# Shaping an antibody interface against TusA

The starting design is an antibody Fv modelled against a strand and a neighbouring helix of the sulfurtransferase TusA from Gammaproteobacteria. All structures and binding outcomes here come from computation, not measurement.

Target sequence: MTSQSDKQLVVEIIDATGLKCPEPVMLLRNALRQVEGGTCLKLLATDPSTVRDVPTMCRFMHHQLVSQKEADGRYEFVVSARTLSPQD

Starting design: VH: QVQLVQSGAEVKKPGASVKVSCKASGYTFKDSNMNWMRQAPGQGLEWMGWILPEYGNTKYADKFQGRVTFTLDTSISTAYMELSRLRSDDTAVYYCARLWKFQPDKSYWGQGTLVTVSS VL: DVVMTQSPLSLPVTLGQPASISCRSSQSLLRSDGSNLLHWYLQKPGQSPQLLIYKASNRFSGVPDRFSGSGSGTDFTLKISRVEAEDVGVYYCMQMPGYPRTFGQGTKLEIK

Predicted starting complex, target first:
Amino acid sequence: MTSQSDKQLVVEIIDATGLKCPEPVMLLRNALRQVEGGTCLKLLATDPSTVRDVPTMCRFMHHQLVSQKEADGRYEFVVSARTLSPQD
Amino acid sequence: QVQLVQSGAEVKKPGASVKVSCKASGYTFKDSNMNWMRQAPGQGLEWMGWILPEYGNTKYADKFQGRVTFTLDTSISTAYMELSRLRSDDTAVYYCARLWKFQPDKSYWGQGTLVTVSS
Amino acid sequence: DVVMTQSPLSLPVTLGQPASISCRSSQSLLRSDGSNLLHWYLQKPGQSPQLLIYKASNRFSGVPDRFSGSGSGTDFTLKISRVEAEDVGVYYCMQMPGYPRTFGQGTKLEIK
């Protein structure tokens, strides 16, 4: 099934390669707070802690984890920022 | 080390098009937006837009929408900016640059390409 | 468009004296994480722009500590505590939260 997430486009990539916990997830979290809801950002990381930490942050902060992959010693996460109502 | 090396100066007549290249090295080309700026002689800087090589999506400044096209050749880590229907007020130095909203300390600029539009 | 207004546009300074450049934006550049997405560049004669200060107050690697940035929201200042000959050029402020990305008009610093 083709979902709406297959057509979302990333607007910026955050390079956290070489950084260690908690810096990669903190960079992503802070960036997601600065964009409009539904905006997609991509995180690049090399710290294996991100495999647990990024999905956990998305769940707590109500961001959508659109995709997650691992290749060539890198972890890649595409996350869509939480859509907030006008009252929030 | 990061390098952005642009093509050489160009002289064009009004109505023509120009295509400026920007070859990247020292980082993974697909991993960051490539921005284009220009600077008319004796004037300030003007942002033209960006392309994200991973996905090929673009953002153009409204002033240039319809006249500028950003393209890529990822096999040689090169970005291109093509500006059509040139006018004399398009005479400028054109720059490519990595500009990052969330990691601005990672930015780097090409050396610039002078494009002169004259009859 | 976010309009960036610099003053002064021309800044003649005696070597060793302080210099101050103002940048005002038509909209707040303050983000929800408390940072301001306002950056300062120096374009030395014949060169491409080089980053000096990012996020209003952070010196880029290799930038001497005589350069400092301050301000928040809509009003920002770049200060040079003691101007040296190598500081000659045009200084630009740049905003990144908005599209299009916009620059101030530039401040030409000269040694008088």

Residues are numbered sequentially along each chain, and binder residues carry the label VH or VL. The VH loops lie along target residues Val10 to Asp15, with CDR-H3 reaching toward the helix, where CDR-L1 meets target Gln34. This design is the first lead, and replacements carry forward only when they improve on the current lead.

## Round 1

VH Asn57Gly and VH Phe102Thr are made together. The asparagine hydrogen-bonds to the backbone of target Val10, while the phenylalanine nestles among target Glu12, Ile14, Ala31, Gln34 and Leu41.

The pair is likely to be highly detrimental to binding. No reliable pose emerges. Losing the ring between strands and helix may be responsible, but the two effects cannot be separated.

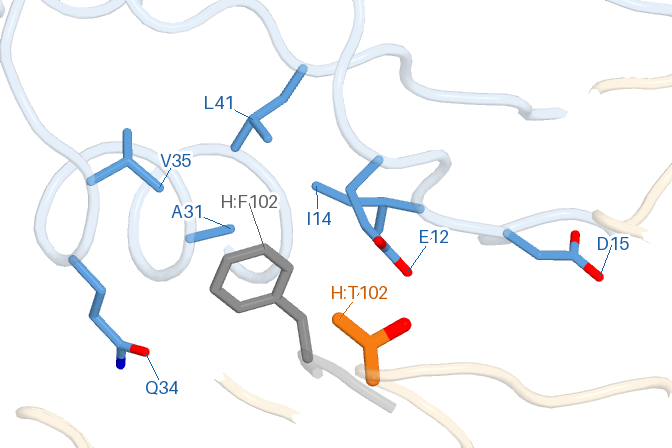
VH Phe102Thr, with the old side chain gray, the new one orange, and target residues including Ile14, Ala31 and Leu41 blue. Dashes in these pictures mark polar contacts in a single prediction; the description keeps to bonds found in a majority of the models.

## Round 2

VH Asn33Trp and VH Asn57Trp replace residues that hydrogen-bond to the target backbone at Val11 and Val10, respectively.

Relative to the current lead, predicted binding deteriorates sharply. The model cannot place this variant with confidence, perhaps because bulky rings cannot reproduce the close approach of small amides.

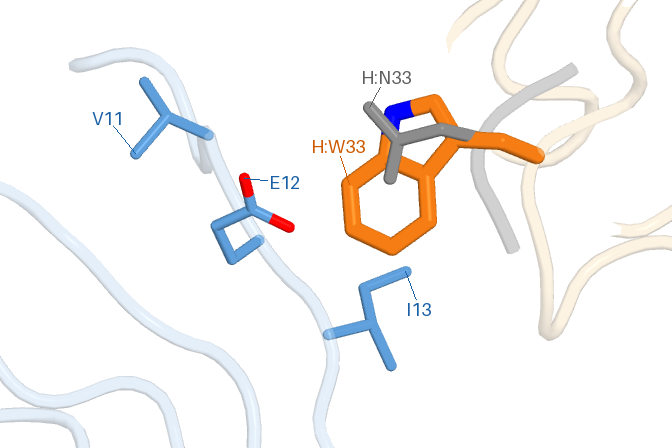
VH Asn33Trp beside target Val11, Glu12 and Ile13.

## Round 3

VH Asp31Pro accompanies VH Phe102Ser. The aspartate rests on target Leu44 and forms a salt bridge with target Arg74, and the phenylalanine spans strands and helix.

Incorporating both is expected to reduce affinity greatly. No dependable pose results. As in round 1, a small polar group replaces the ring, although proline could also distort CDR-H1.

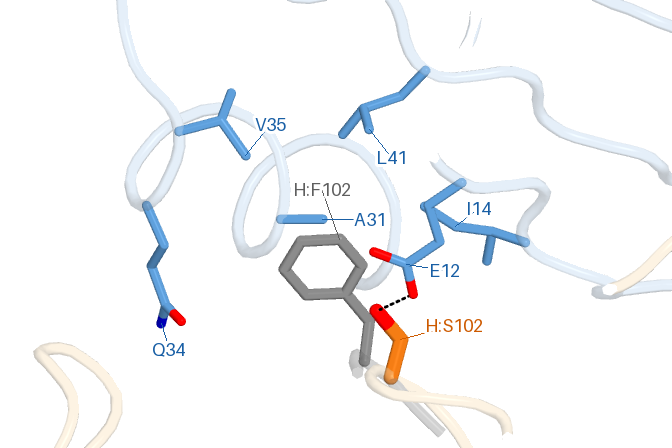
VH Phe102Ser among target Ile14, Ala31, Val35 and Leu41.

## Round 4

VH Asp31Ser removes the partner of target Arg74, while VL Ser32Ile enlarges a residue that only grazes target Arg33 and Gln34.

Once both are made, the binder is predicted to grip about as tightly as the current lead, which is retained. The new serine touches target Ile13, and the isoleucine meets target Arg33 and Leu84. This packing may offset the loss of the salt bridge and some CDR-H3 contacts, or those may matter little.

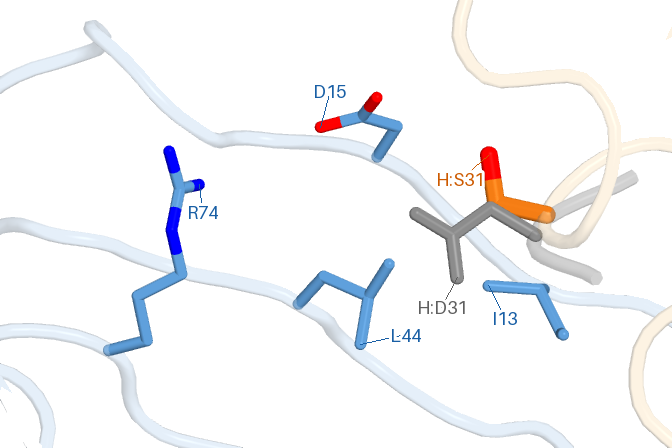
VH Asp31Ser with target Ile13, Leu44 and Arg74.

## Round 5

VH Asp31Lys reverses the charge facing target Arg74, and VH Asn57Asp alters the amide bonded to the backbone of target Val10.

With these in place, the model suggests far worse binding and offers no trustworthy pose. Lysine may repel the arginine, and aspartate lacks asparagine's side-chain hydrogen-bond donor. Either could contribute.

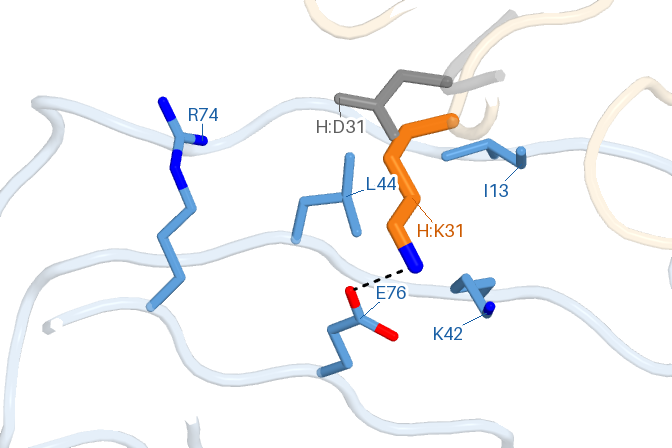
VH Asp31Lys near target Lys42, Leu44, Arg74 and Glu76.

## Round 6

VL Arg31Asp is paired with VL Pro97Ser. The arginine lies against target Gln34, whereas the proline has no lasting target contact.

The pair is likely to benefit binding, by the model's estimate, and the variant becomes the current lead. The aspartate keeps the packing and adds a hydrogen bond to target Gln34, although VH Tyr55 and VH Lys106 lose hydrogen bonds. Removing positive charge near target Arg33 may help, but the serine, still without steady contact, could act indirectly.

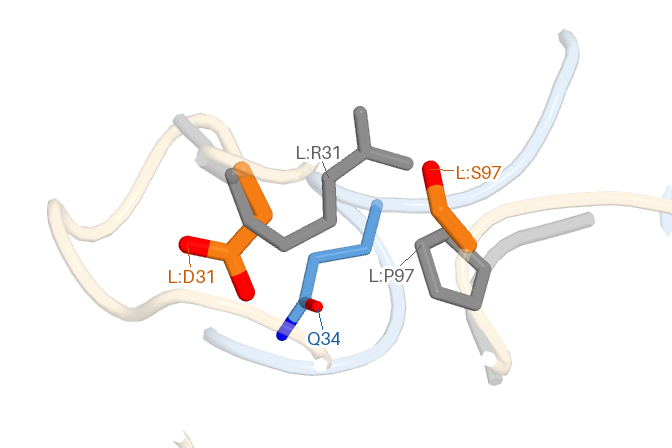
VL Arg31Asp and VL Pro97Ser, shown with target Gln34.

## Round 7

VH Leu52Lys and VH Trp100Asp change residues that both touch target Ile13. The leucine also contacts target Val10, and the tryptophan target Asp15.

Computed binding deteriorates severely, leaving the pose uncertain. Lysine probably suits the hydrophobic patch poorly, and aspartate may be repelled by target Glu12 and Asp15.

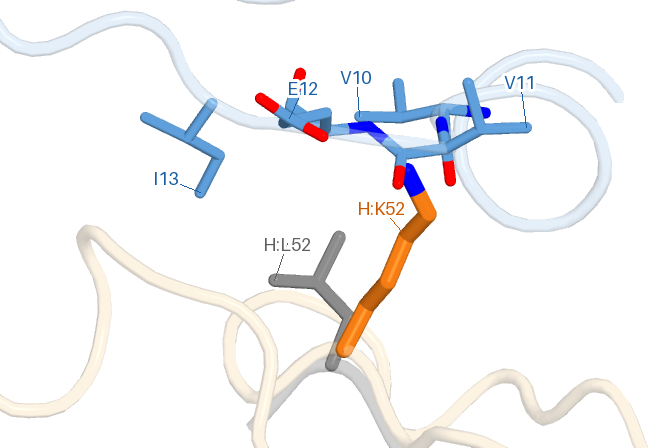
VH Leu52Lys, laid onto the earlier design's pose, beside target Val10 to Ile13.

## Round 8

VH Asp31Val alone replaces the residue contacting target Leu44 and Arg74.

Incorporating it is predicted to reduce affinity. Valine packs against target Ile13 and Leu44 but forms no salt bridge, and VH Lys106 loses its own bridge to target Asp15. Since serine is tolerated in round 4, the difficulty may be a branched, nonpolar group in charged surroundings, beyond the missing charge itself.

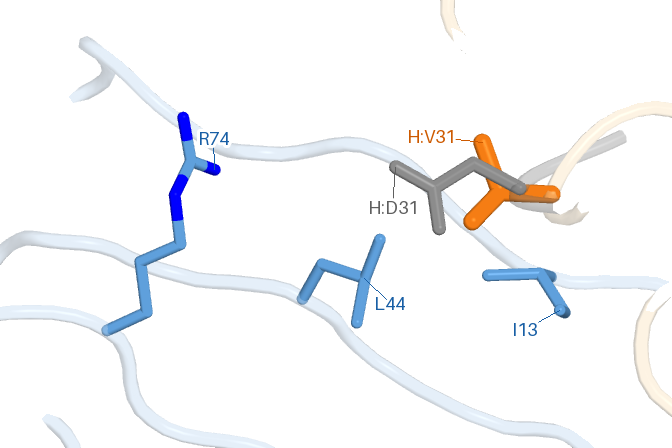
VH Asp31Val with target Ile13, Leu44 and Arg74.

## Round 9

VH Ser107Ala removes a hydroxyl from a CDR-H3 residue that makes no persistent target contact.

Once it is made, the binder is expected to grip more tightly, and alanine joins the current lead. It has no steady contact either, but VH Trp100 shifts its packing from target Asp15 to Glu12 and hydrogen-bonds to the backbone of target Ile13. VH Phe102 loses its packing against target Glu12. The benefit may come from a subtly reshaped loop.

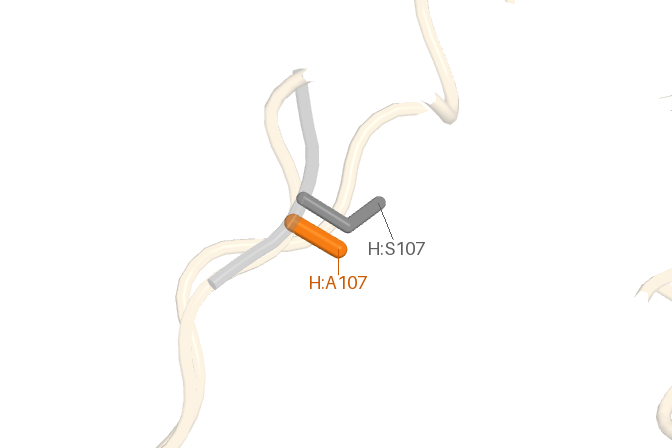
VH Ser107Ala, with no target residue close enough to be drawn.

## Round 10

VH Asn33Tyr puts an aromatic ring in place of the amide bonded to the backbone of target Val11.

With tyrosine in place, the modelled binding is far worse, and no convincing pose is found. Together with round 2, this suggests that large rings do not fit against this stretch of backbone.

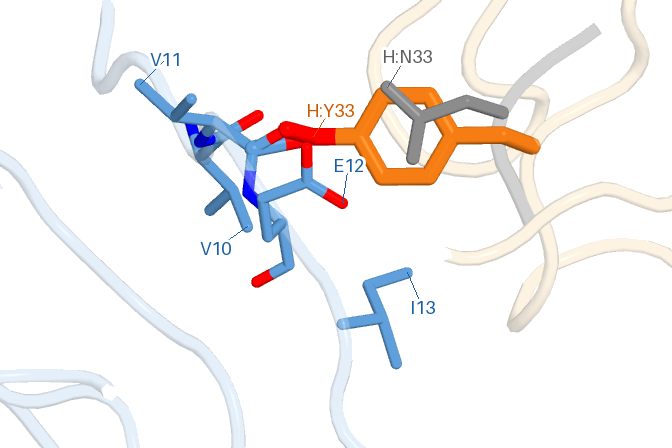
VH Asn33Tyr beside target Val10 to Ile13.

## Round 11

VH Trp100Gln is combined with VL Asp31Thr. The tryptophan touches target Glu12 and bonds to the backbone of target Ile13, while the aspartate leans on target Gln34.

The combination is predicted to be beneficial, and both enter the current lead. Each new residue preserves its predecessor's contacts. VH Phe102 gains packing against target Glu12 and Ile14, and VL Asp33 reaches target Asn30, although VH Asp31 loses its salt bridge. The slimmer glutamine may let the loops settle closer, but neither replacement is tested alone.

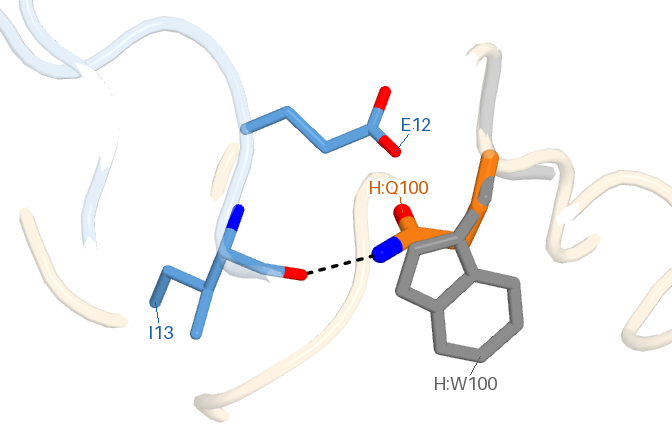
VH Trp100Gln with target Glu12 and Ile13.

## Round 12

VH Trp50Leu shrinks the side chain covering target Val11, and VL Ser32Gly trims a residue that brushes target Arg33 and Gln34.

Relative to the current lead, predicted binding falls steeply. The glycine backbone hydrogen-bonds to target Arg33, but leucine makes no stable contact, and VH Asn33 loses its bond to target Val11. Leucine seems too short to stand in for the indole ring.

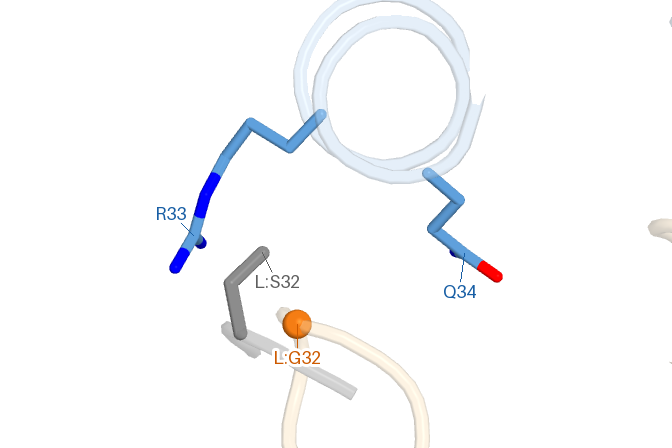
VL Ser32Gly beside target Arg33 and Gln34.

## Round 13

VH Gln100Gly and VH Gln103Arg replace glutamines that bond to the target backbone at Ile13 and Asp15, respectively, and pack along that strand.

Incorporating both is expected to lower affinity. Glycine loses the hydrogen bond and scarcely reaches target Glu12. Arginine keeps its bond but packs against target Leu27 instead of Ile14 and Asp15. A looser hold on the strand is a plausible cause.

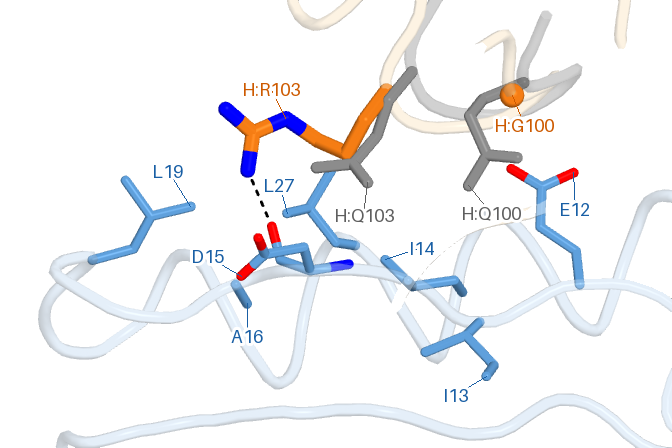
VH Gln103Arg and VH Gln100Gly with target Glu12 to Asp15 and Leu27.

## Round 14

VH Trp50Leu is now made alone, removing the ring that covers target Val11.

The binder is predicted to grip far more loosely than the current lead. Leucine again makes no steady contact, and VH Asn57 loses its bond to target Val10. This replacement could therefore account for round 12, and the tryptophan probably helps position its neighbours.

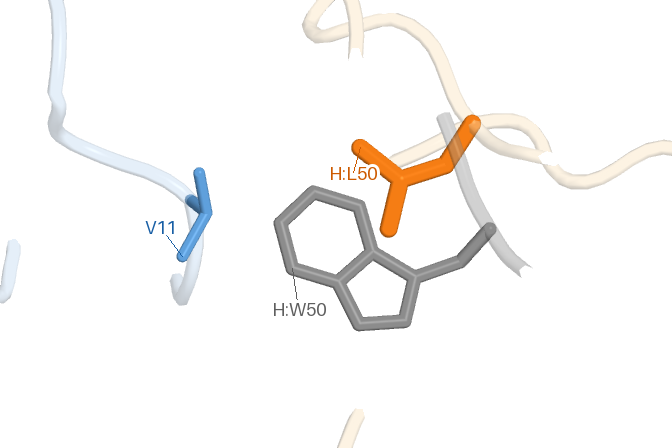
VH Trp50Leu with target Val11.

## Round 15

VL Asp33Glu lengthens an acidic side chain that rests against target Asn30.

With glutamate in place, the binder is expected to bind about as well, so the current lead stands. Glutamate keeps the contact and adds a salt bridge to target Arg33. The cost of desolvating and ordering flexible side chains may cancel that gain.

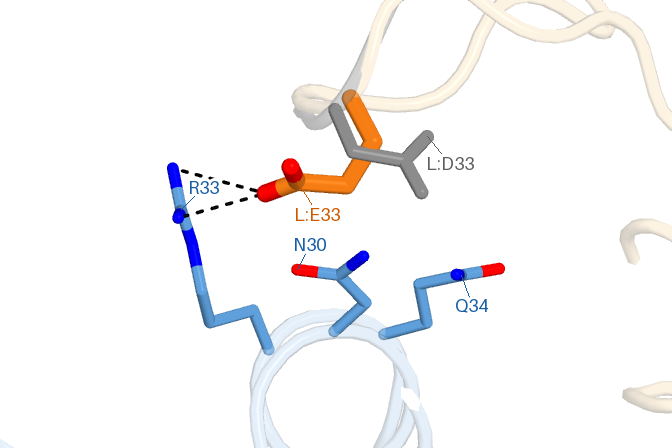
VL Asp33Glu with target Asn30, Arg33 and Gln34.

## The final design and what TusA favors

The best design is the lead from round 11, predicted to bind far better than the start, with a confidently modelled interface. It carries VH Trp100Gln, VH Ser107Ala, VL Arg31Thr and VL Pro97Ser.

Final design: VH: QVQLVQSGAEVKKPGASVKVSCKASGYTFKDSNMNWMRQAPGQGLEWMGWILPEYGNTKYADKFQGRVTFTLDTSISTAYMELSRLRSDDTAVYYCARLQKFQPDKAYWGQGTLVTVSS VL: DVVMTQSPLSLPVTLGQPASISCRSSQSLLTSDGSNLLHWYLQKPGQSPQLLIYKASNRFSGVPDRFSGSGSGTDFTLKISRVEAEDVGVYYCMQMSGYPRTFGQGTKLEIK

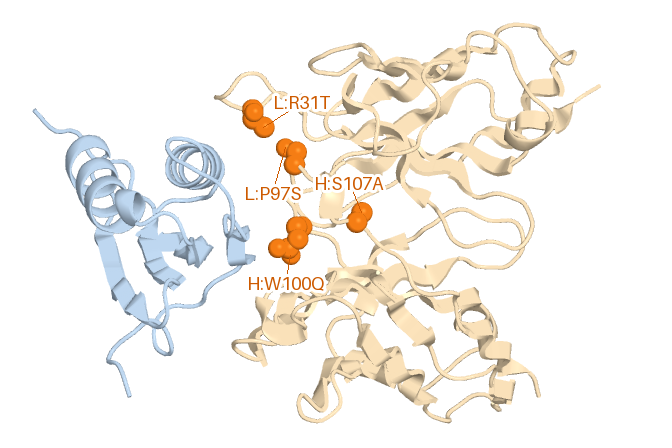
The final complex, with the target pale blue, the binder pale orange, and side chains that differ from the start as orange spheres.

The predictions favor a binder that follows the target backbone from Val10 to Asp15 with neutral amides: VH Asn57, Asn33, Gln100 and Gln103. Hydrophobic packing accompanies these hydrogen bonds, with VH Trp50 on target Val11, VH Leu52 on target Val10 and Ile13, and VH Phe102 between strands and helix. The evidence is clearest for VH Asn33 and Trp50, since the others change only in pairs.

Around this core, the predictions favor aspartate or serine at VH 31, alanine at VH 107 and, less certainly, a small polar residue at VL 31. They disfavor large rings at VH 33, leucine at VH 50 and valine at VH 31. Paired replacements also caution against shrinking VH 102 or placing charges at VH 52, 57 and 100. An extra salt bridge at the rim brings no clear predicted gain.